User: The target is toxin CcdB from Acetobacteraceae.

Target sequence: MPQFAIYRNPGRNRGIPFVVQIQSNRLERSVGRVVMPLVRRSGSALPDHPLTPHLHVEEEDVFANPLDLATVPATRLGAAFGILGKHDQGKIIRALGELVSKA

Starting binder: MSEEELIEEIISLFKRVEKAFQFIGETASPERREFLSLFYESVKRNFFEVYYEDGDKKLARSFLEQILEILLTFLNN

A model of the two together, with the target as the first chain:
């Protein structure tokens, strides 16, 4: 499964409809997948912020939350239904860089 | 790998993750440091849940490996 693959959230939190795989293709044989939650924006007053970029996925308005990365067993994710487009991948990469780069 | 070797690897990984967070924090602006702290606490909480509550040491190691790769990728840029 490639980096930036999109999955339906296997968990029970209905406020988080999707997750995006952040795991590098380099660690493809790992038993787990590190995922970033895509959180539903409906009913939310959160402003668009570089650290929580807004995305549109499967008719849903969501934001990515790099502050809440989680690991899921690879066997629990199911099949990915898409991969983020390059523009949206750029938003995720920028969010991670803003969070952890040393500059 | 034995369970003891796995535990030792996890301890080593956690120390490296901790040092990476400390290094980033030393050069971060106050705003970035606040977000970094929230991120570090989230990483610790997720690790603790997987390692102790779920008892899945291999998944916990996988998590730390990926977190460390993310941190190191951006530290080298």
């Amino acid at each position: 499964m490639p980096q930036f693959a999109i999955y339906r959230n296997p968990g029970r939190n209905r406020g988080i409809p999707f997750v995006v795989q952040i795991q590098s293709n380099r660690l493809e044989r790992s038993v787990g997948r590190v995922v970033m939650p895509l959180v539903r924006r409906s009913g939310s007053a959160l402003p668009d912020h570089p650290l929580t970029p807004h995305l549109h996925v499967e008719e849903e308005d969501v934001f990515a939350n790099p502050l809440d990365l989680a690991t899921v067993p690879a066997t629990r994710l199911g099949a990915a239904f898409g991969i983020l487009g390059k523009h949206d991948q750029g938003k995720i990469i920028r969010a991670l860089g803003e969070l952890v780069s040393k500059a | 790998m034995s369970e003891e070797e796995l535990i030792e690897e996890i301890i080593s990984l956690f120390k490296r993750v901790e040092k990476a967070f400390q290094f980033i924090g030393e050069t971060a602006s106050p705003e970035r440091r606040e977000f970094l702290s929230l991120f570090y606490e989230s990483v610790k909480r997720n690790f603790f849940e997987v390692y102790y509550e779920d008892g899945d040491k291999k998944l916990a190691r996988s998590f730390l490996e990926q977190i460390l790769e993310i941190l190191l990728t951006f530290l080298n840029n």

Advisor: All structures and binding effects discussed here come from computation, not from measurement.

User: The first trial is L59N. In the binder's third helix, L59 packs against the target's V31, T71 and P73. What happens?

Advisor: The mutation is predicted to diminish binding, so the starting design remains the current lead. The binder can no longer be placed with confidence. Asparagine is shorter and polar, probably a poor match for this largely nonpolar patch.

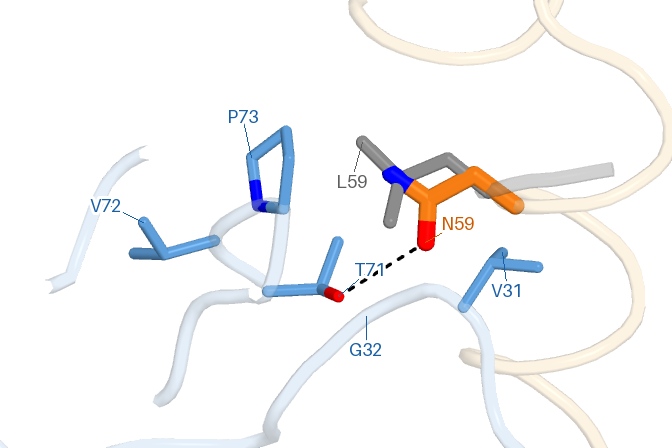
L59N near the target's V31, T71 and P73, with the old side chain gray, the new one orange and target residues blue. Only one of the repeated predictions is pictured each time, with dashes for its possible hydrogen bonds; the description keeps to bonds found in a majority of the models.

User: What about I24V? This first-helix isoleucine rests on the target's V100.

Advisor: Predicted binding is about the same, and I24 stays. Valine only grazes the target's V100 and S101, while the binder's R45 gains a salt bridge to the target's D68. The missing methyl group seems to matter little.

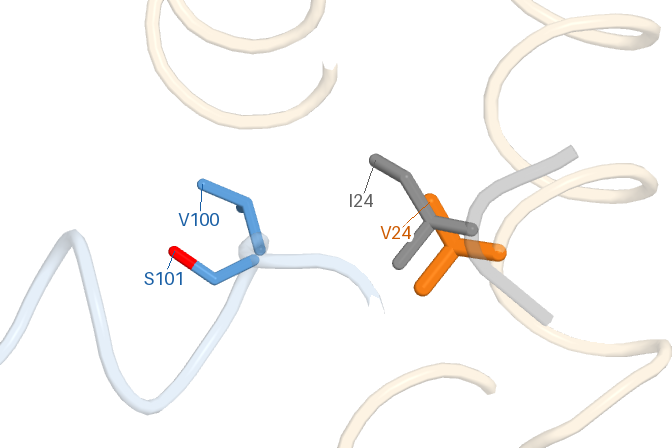
I24V beside the target's V100 and S101.

User: Next is E69W, in the third helix. The glutamate hydrogen-bonds to the target's S24, forms a salt bridge with R26 and packs against L27.

Advisor: No real change is predicted, so the mutation is dropped. Tryptophan lies against the target's S24 and L27, and its broad surface may offset the lost polar bonds.

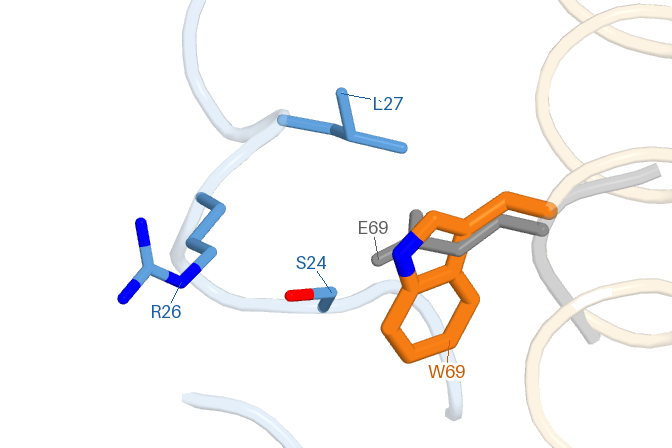
E69W with the target's S24, R26 and L27.

User: And F63Y? That third-helix ring sits on the target's V34, A70 and T71.

Advisor: This is predicted to boost binding and becomes the current lead. Tyrosine keeps the packing and hydrogen-bonds to the backbone of the target's L69, so its hydroxyl probably adds an anchor at little cost. The binder's F23 and I67 also gain contacts, with the target's K102 and L69 respectively.

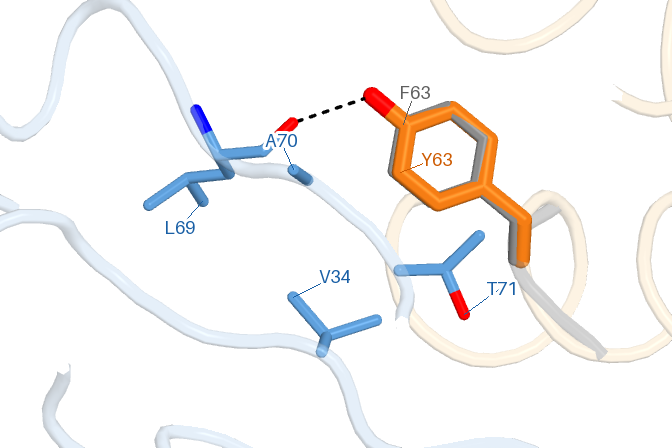
F63Y among the target's V34, L69, A70 and T71.

User: How does F23I+L71V fare? F23, in the first helix, touches the target's K102, and L71, in the third, touches V100.

Advisor: The pair leaves predicted binding roughly level and is not kept. I23 has no lasting target contact, and V71 just brushes the target's V100, suggesting that neither original contact is essential.

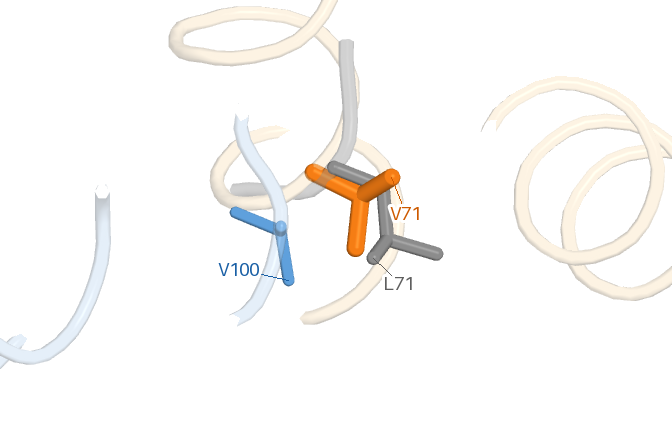
L71V next to the target's V100.

User: What does L59V do to the leucine lying on the target's V31, T71 and P73?

Advisor: It is predicted to diminish binding, so leucine stays. Valine hardly reaches those residues, and the binder's F23 loses the target's K102. Since valine is also nonpolar, this position apparently needs leucine's length.

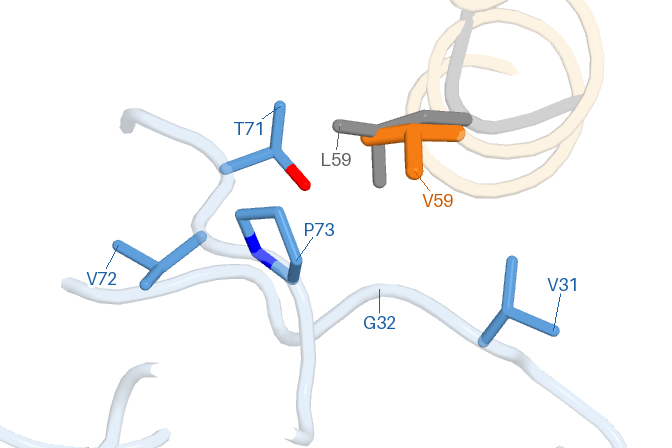
L59V facing the target's V31, T71 and P73.

User: Then F23Y+L38Y? F23 contacts the target's K102, while second-helix L38 skims L67.

Advisor: Binding is expected to hold steady, and the current lead stands. Both tyrosines repeat the old contacts, and the binder's Y63 adds packing on the target's L69. Neither new hydroxyl finds a target partner, which may explain the indifference.

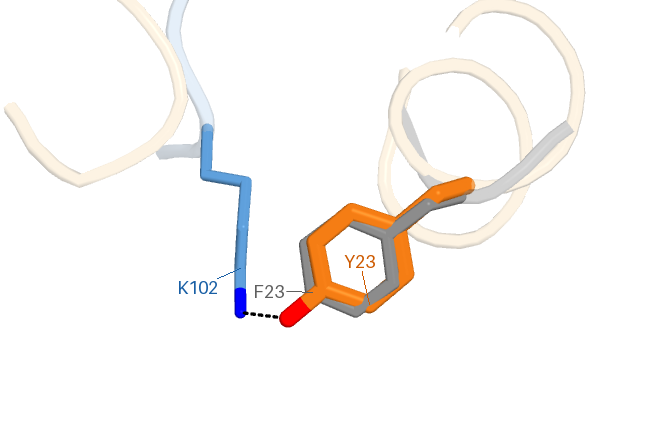
F23Y alongside the target's K102.

User: Consider F74W. This third-helix phenylalanine lies against L96, G97 and V100 on a target helix.

Advisor: The swap is predicted to diminish binding and is discarded. Tryptophan touches the target's I93, L96 and V100 but loses G97, and the binder's F23 lets go of K102. The larger ring may keep the helices from settling together.

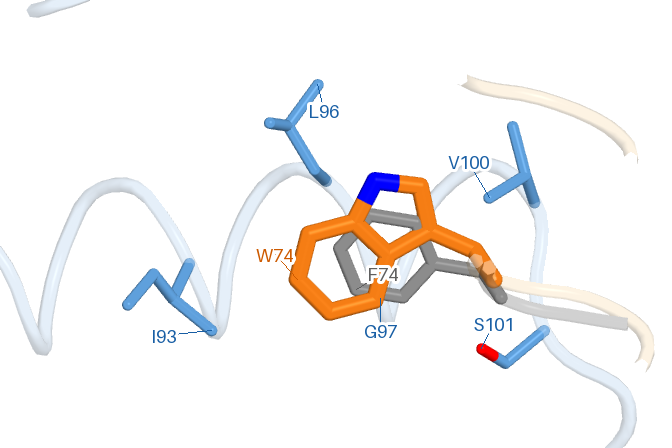
F74W against the target's I93, L96, G97 and V100.

User: What of Y63V+L71R? Y63 packs on the target's V34, A70 and T71 and bonds to the L69 backbone, while L71 meets V100.

Advisor: Together they are predicted to diminish binding sharply, and neither is kept. No reliable bound arrangement emerges. Valine removes the ring and its hydroxyl, and arginine brings charge to a nonpolar contact, so either or both could be responsible.

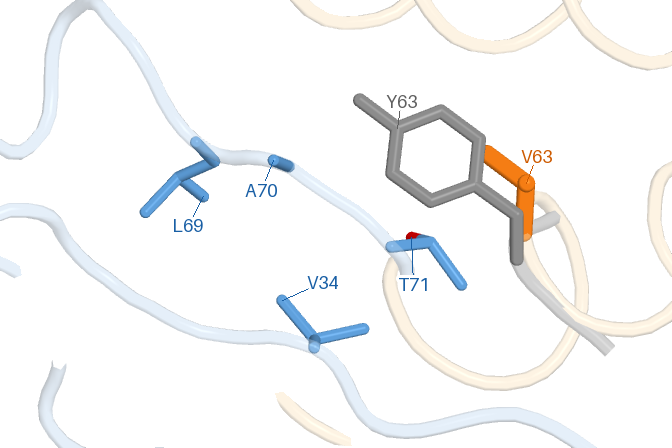
Y63V near the target's V34, L69, A70 and T71.

User: Now Q66M, midway along the third helix, where glutamine packs against the target's Q23, L27 and V34.

Advisor: Methionine is predicted to diminish binding, so Q66 remains. It keeps the target's Q23 and V34 but loses L27, although the binder's L75 picks up K102. A long side chain without glutamine's polar tip may fit awkwardly here.

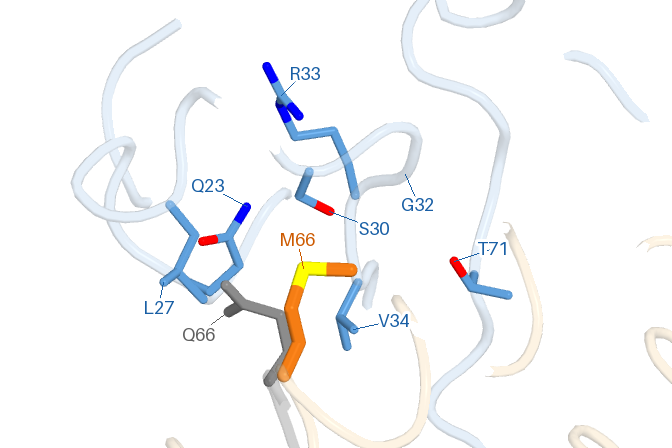
Q66M among the target's Q23, L27 and V34.

User: How about F74T, replacing the ring that covers the target's L96, G97 and V100?

Advisor: That is predicted to boost binding, giving a new current lead. Threonine packs only on the target's V100, and the binder's L75 gains K102. Taken with the tryptophan result, this suggests the site is cramped and prefers less bulk.

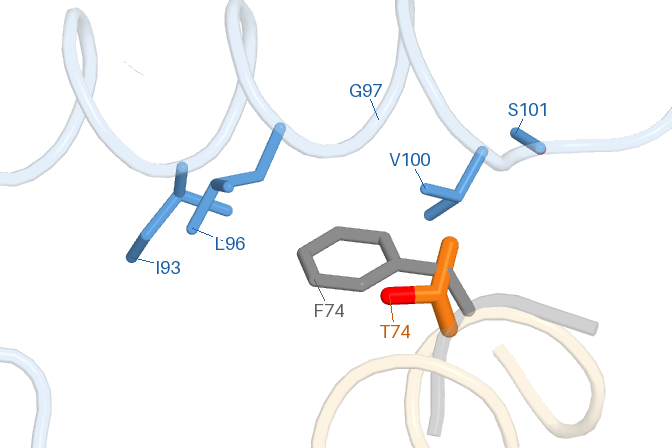
F74T beside the target's L96, G97 and V100.

User: And Q66G? In the current lead, the glutamine packs on the target's Q23, L27 and V34 and hydrogen-bonds to Q23 and the S24 backbone.

Advisor: Glycine is predicted to boost binding and is carried forward. It makes only faint contact itself, but the binder's E69 now packs on the target's S24, and I70 on V34. The binder's R32 loses its salt bridge to the target's E98, and N46 and Y63 lose packing on the target's A70 and V34 respectively. Removing the side chain may let the helix settle closer, outweighing those losses and glycine's usual cost to helix stability.

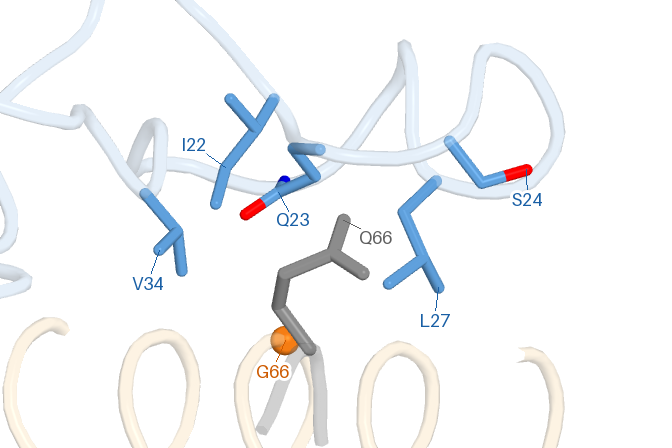
Q66G opposite the target's Q23, S24, L27 and V34.

User: Next comes S29P+L36S. S29 is in a loop with no stable target contact, and second-helix L36 grazes the target's L99 and V100.

Advisor: The combination is predicted to boost binding and becomes the current lead. P29 also lacks a stable contact, and S36 merely brushes the target's L99. The binder's R32, E69 and L75 gain contacts with the target's E98, S24 backbone and V100 respectively, while E69 loses its salt bridge to R26 and L71 loosens from V100. These shifts do not clearly explain the gain. Proline might stiffen the loop, but neither mutation can be credited alone.

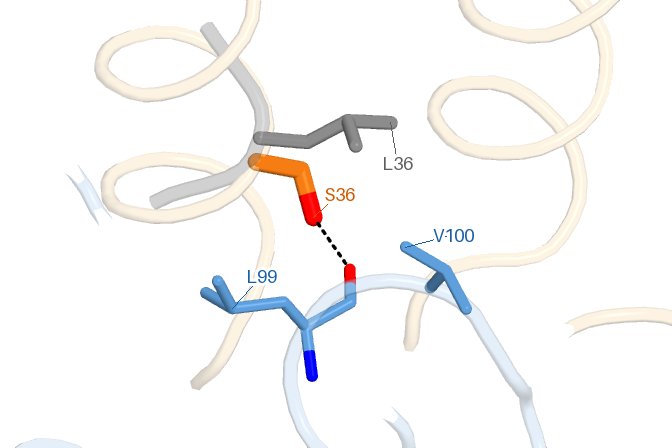
L36S near the target's L99 and V100.

User: What happens with F35V+L71Y? Second-helix F35 rests on the target's L51, and L71 now barely reaches V100.

Advisor: Predicted binding scarcely moves, so both are set aside. Valine still meets the target's L51, and tyrosine packs on V100. Both sites may be tolerant, or a loss and a gain may cancel.

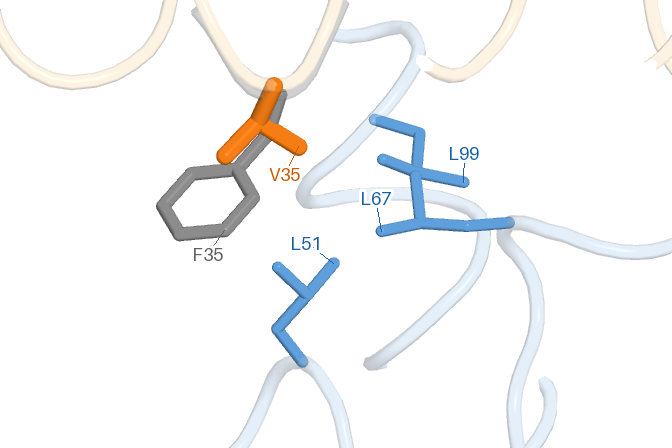
F35V with the target's L51, L67 and L99.

User: And L71F+L75I? Both flank the target's V100, L71 loosely and L75 snugly.

Advisor: This pair is predicted to diminish binding, and the leucines stay. F71 packs on the target's V100, while I75 nearly loses it. Isoleucine's branching near the backbone may suit this helix end poorly, though the two effects cannot be separated.

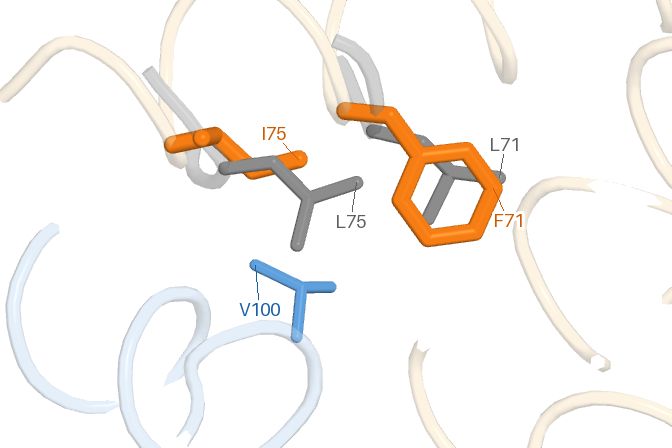
L71F+L75I around the target's V100.

User: What about I70P? This third-helix isoleucine nestles against the target's I22, V34 and L96.

Advisor: Proline is predicted to diminish binding greatly and is rejected. It only skims the target's I22. The binder's E69 loses the target's S24 backbone and L27, and T74 loses L96. Proline lacks the backbone NH a helix needs, so it probably distorts the helix as well as vacating a hydrophobic pocket.

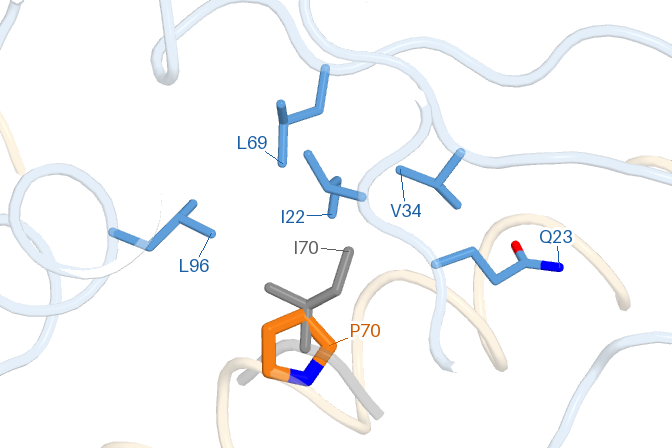
I70P by the target's I22, V34 and L96.

User: How does R32K+L75Q do? Second-helix R32 packs on the target's E98 and hydrogen-bonds to the backbone of E98, S101 and K102, while L75 contacts V100.

Advisor: The prediction is essentially unchanged, so the current lead is retained. Lysine forms a salt bridge with the target's E98 and a hydrogen bond to S101, and glutamine still packs on V100. The binder's T27 gains a backbone hydrogen bond with the target's A103, and P29 touches K102. The new contacts plausibly make up for the old.

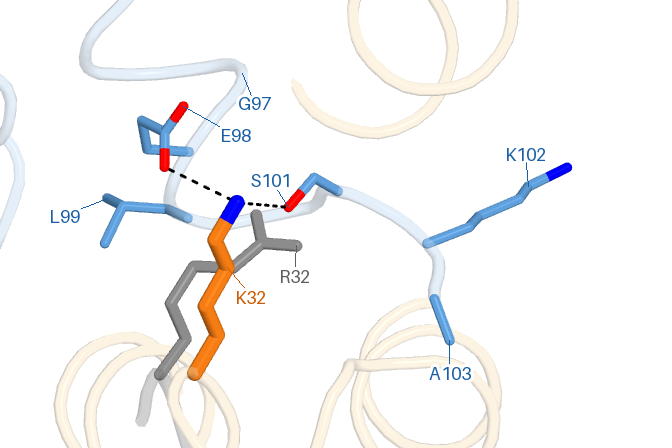
R32K near the target's E98, S101 and K102.

User: Which design is best overall?

Advisor: The one carrying S29P+L36S+F63Y+Q66G+F74T. It is predicted to bind far better than the start, with a confidently modelled interface.

Final sequence: MSEEELIEEIISLFKRVEKAFQFIGETAPPERREFSSLFYESVKRNFFEVYYEDGDKKLARSYLEGILEILLTTLNN

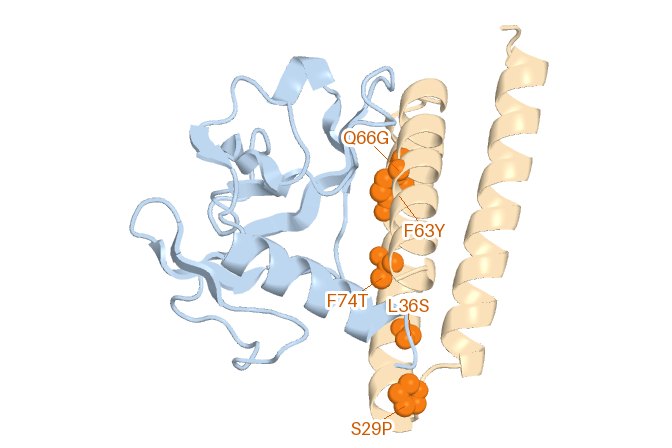
The final complex, with the target pale blue, the binder pale orange and side chains that differ from the start as orange spheres.

User: So what does this target want from a binder?

Advisor: The predictions favor a third helix with leucine at 59 against the target's T71 and P73, tyrosine at 63 bonding to the target's L69 backbone, and isoleucine at 70 on the target's I22, V34 and L96. Between and beyond these, they favor small residues: glycine at 66 and threonine at 74.

In the second helix, the models place a positive side chain at 32 near the target's E98 and tail, and F35 on the target's L51. The binder's F39 packs on the target's L67, L69 and L99, and its S42 and N46 bond to the target's backbone, though these three are never varied. P29 and S36 are favored as a pair, while binder positions 23, 24, 38 and 69 tolerate the substitutions tried.

The predictions argue against shortening L59, long side chains at 66, large rings at 74, proline at 70, and the pairs Y63V+L71R and L71F+L75I. They favor a few well-fitted anchors with room to settle over simply adding bulk.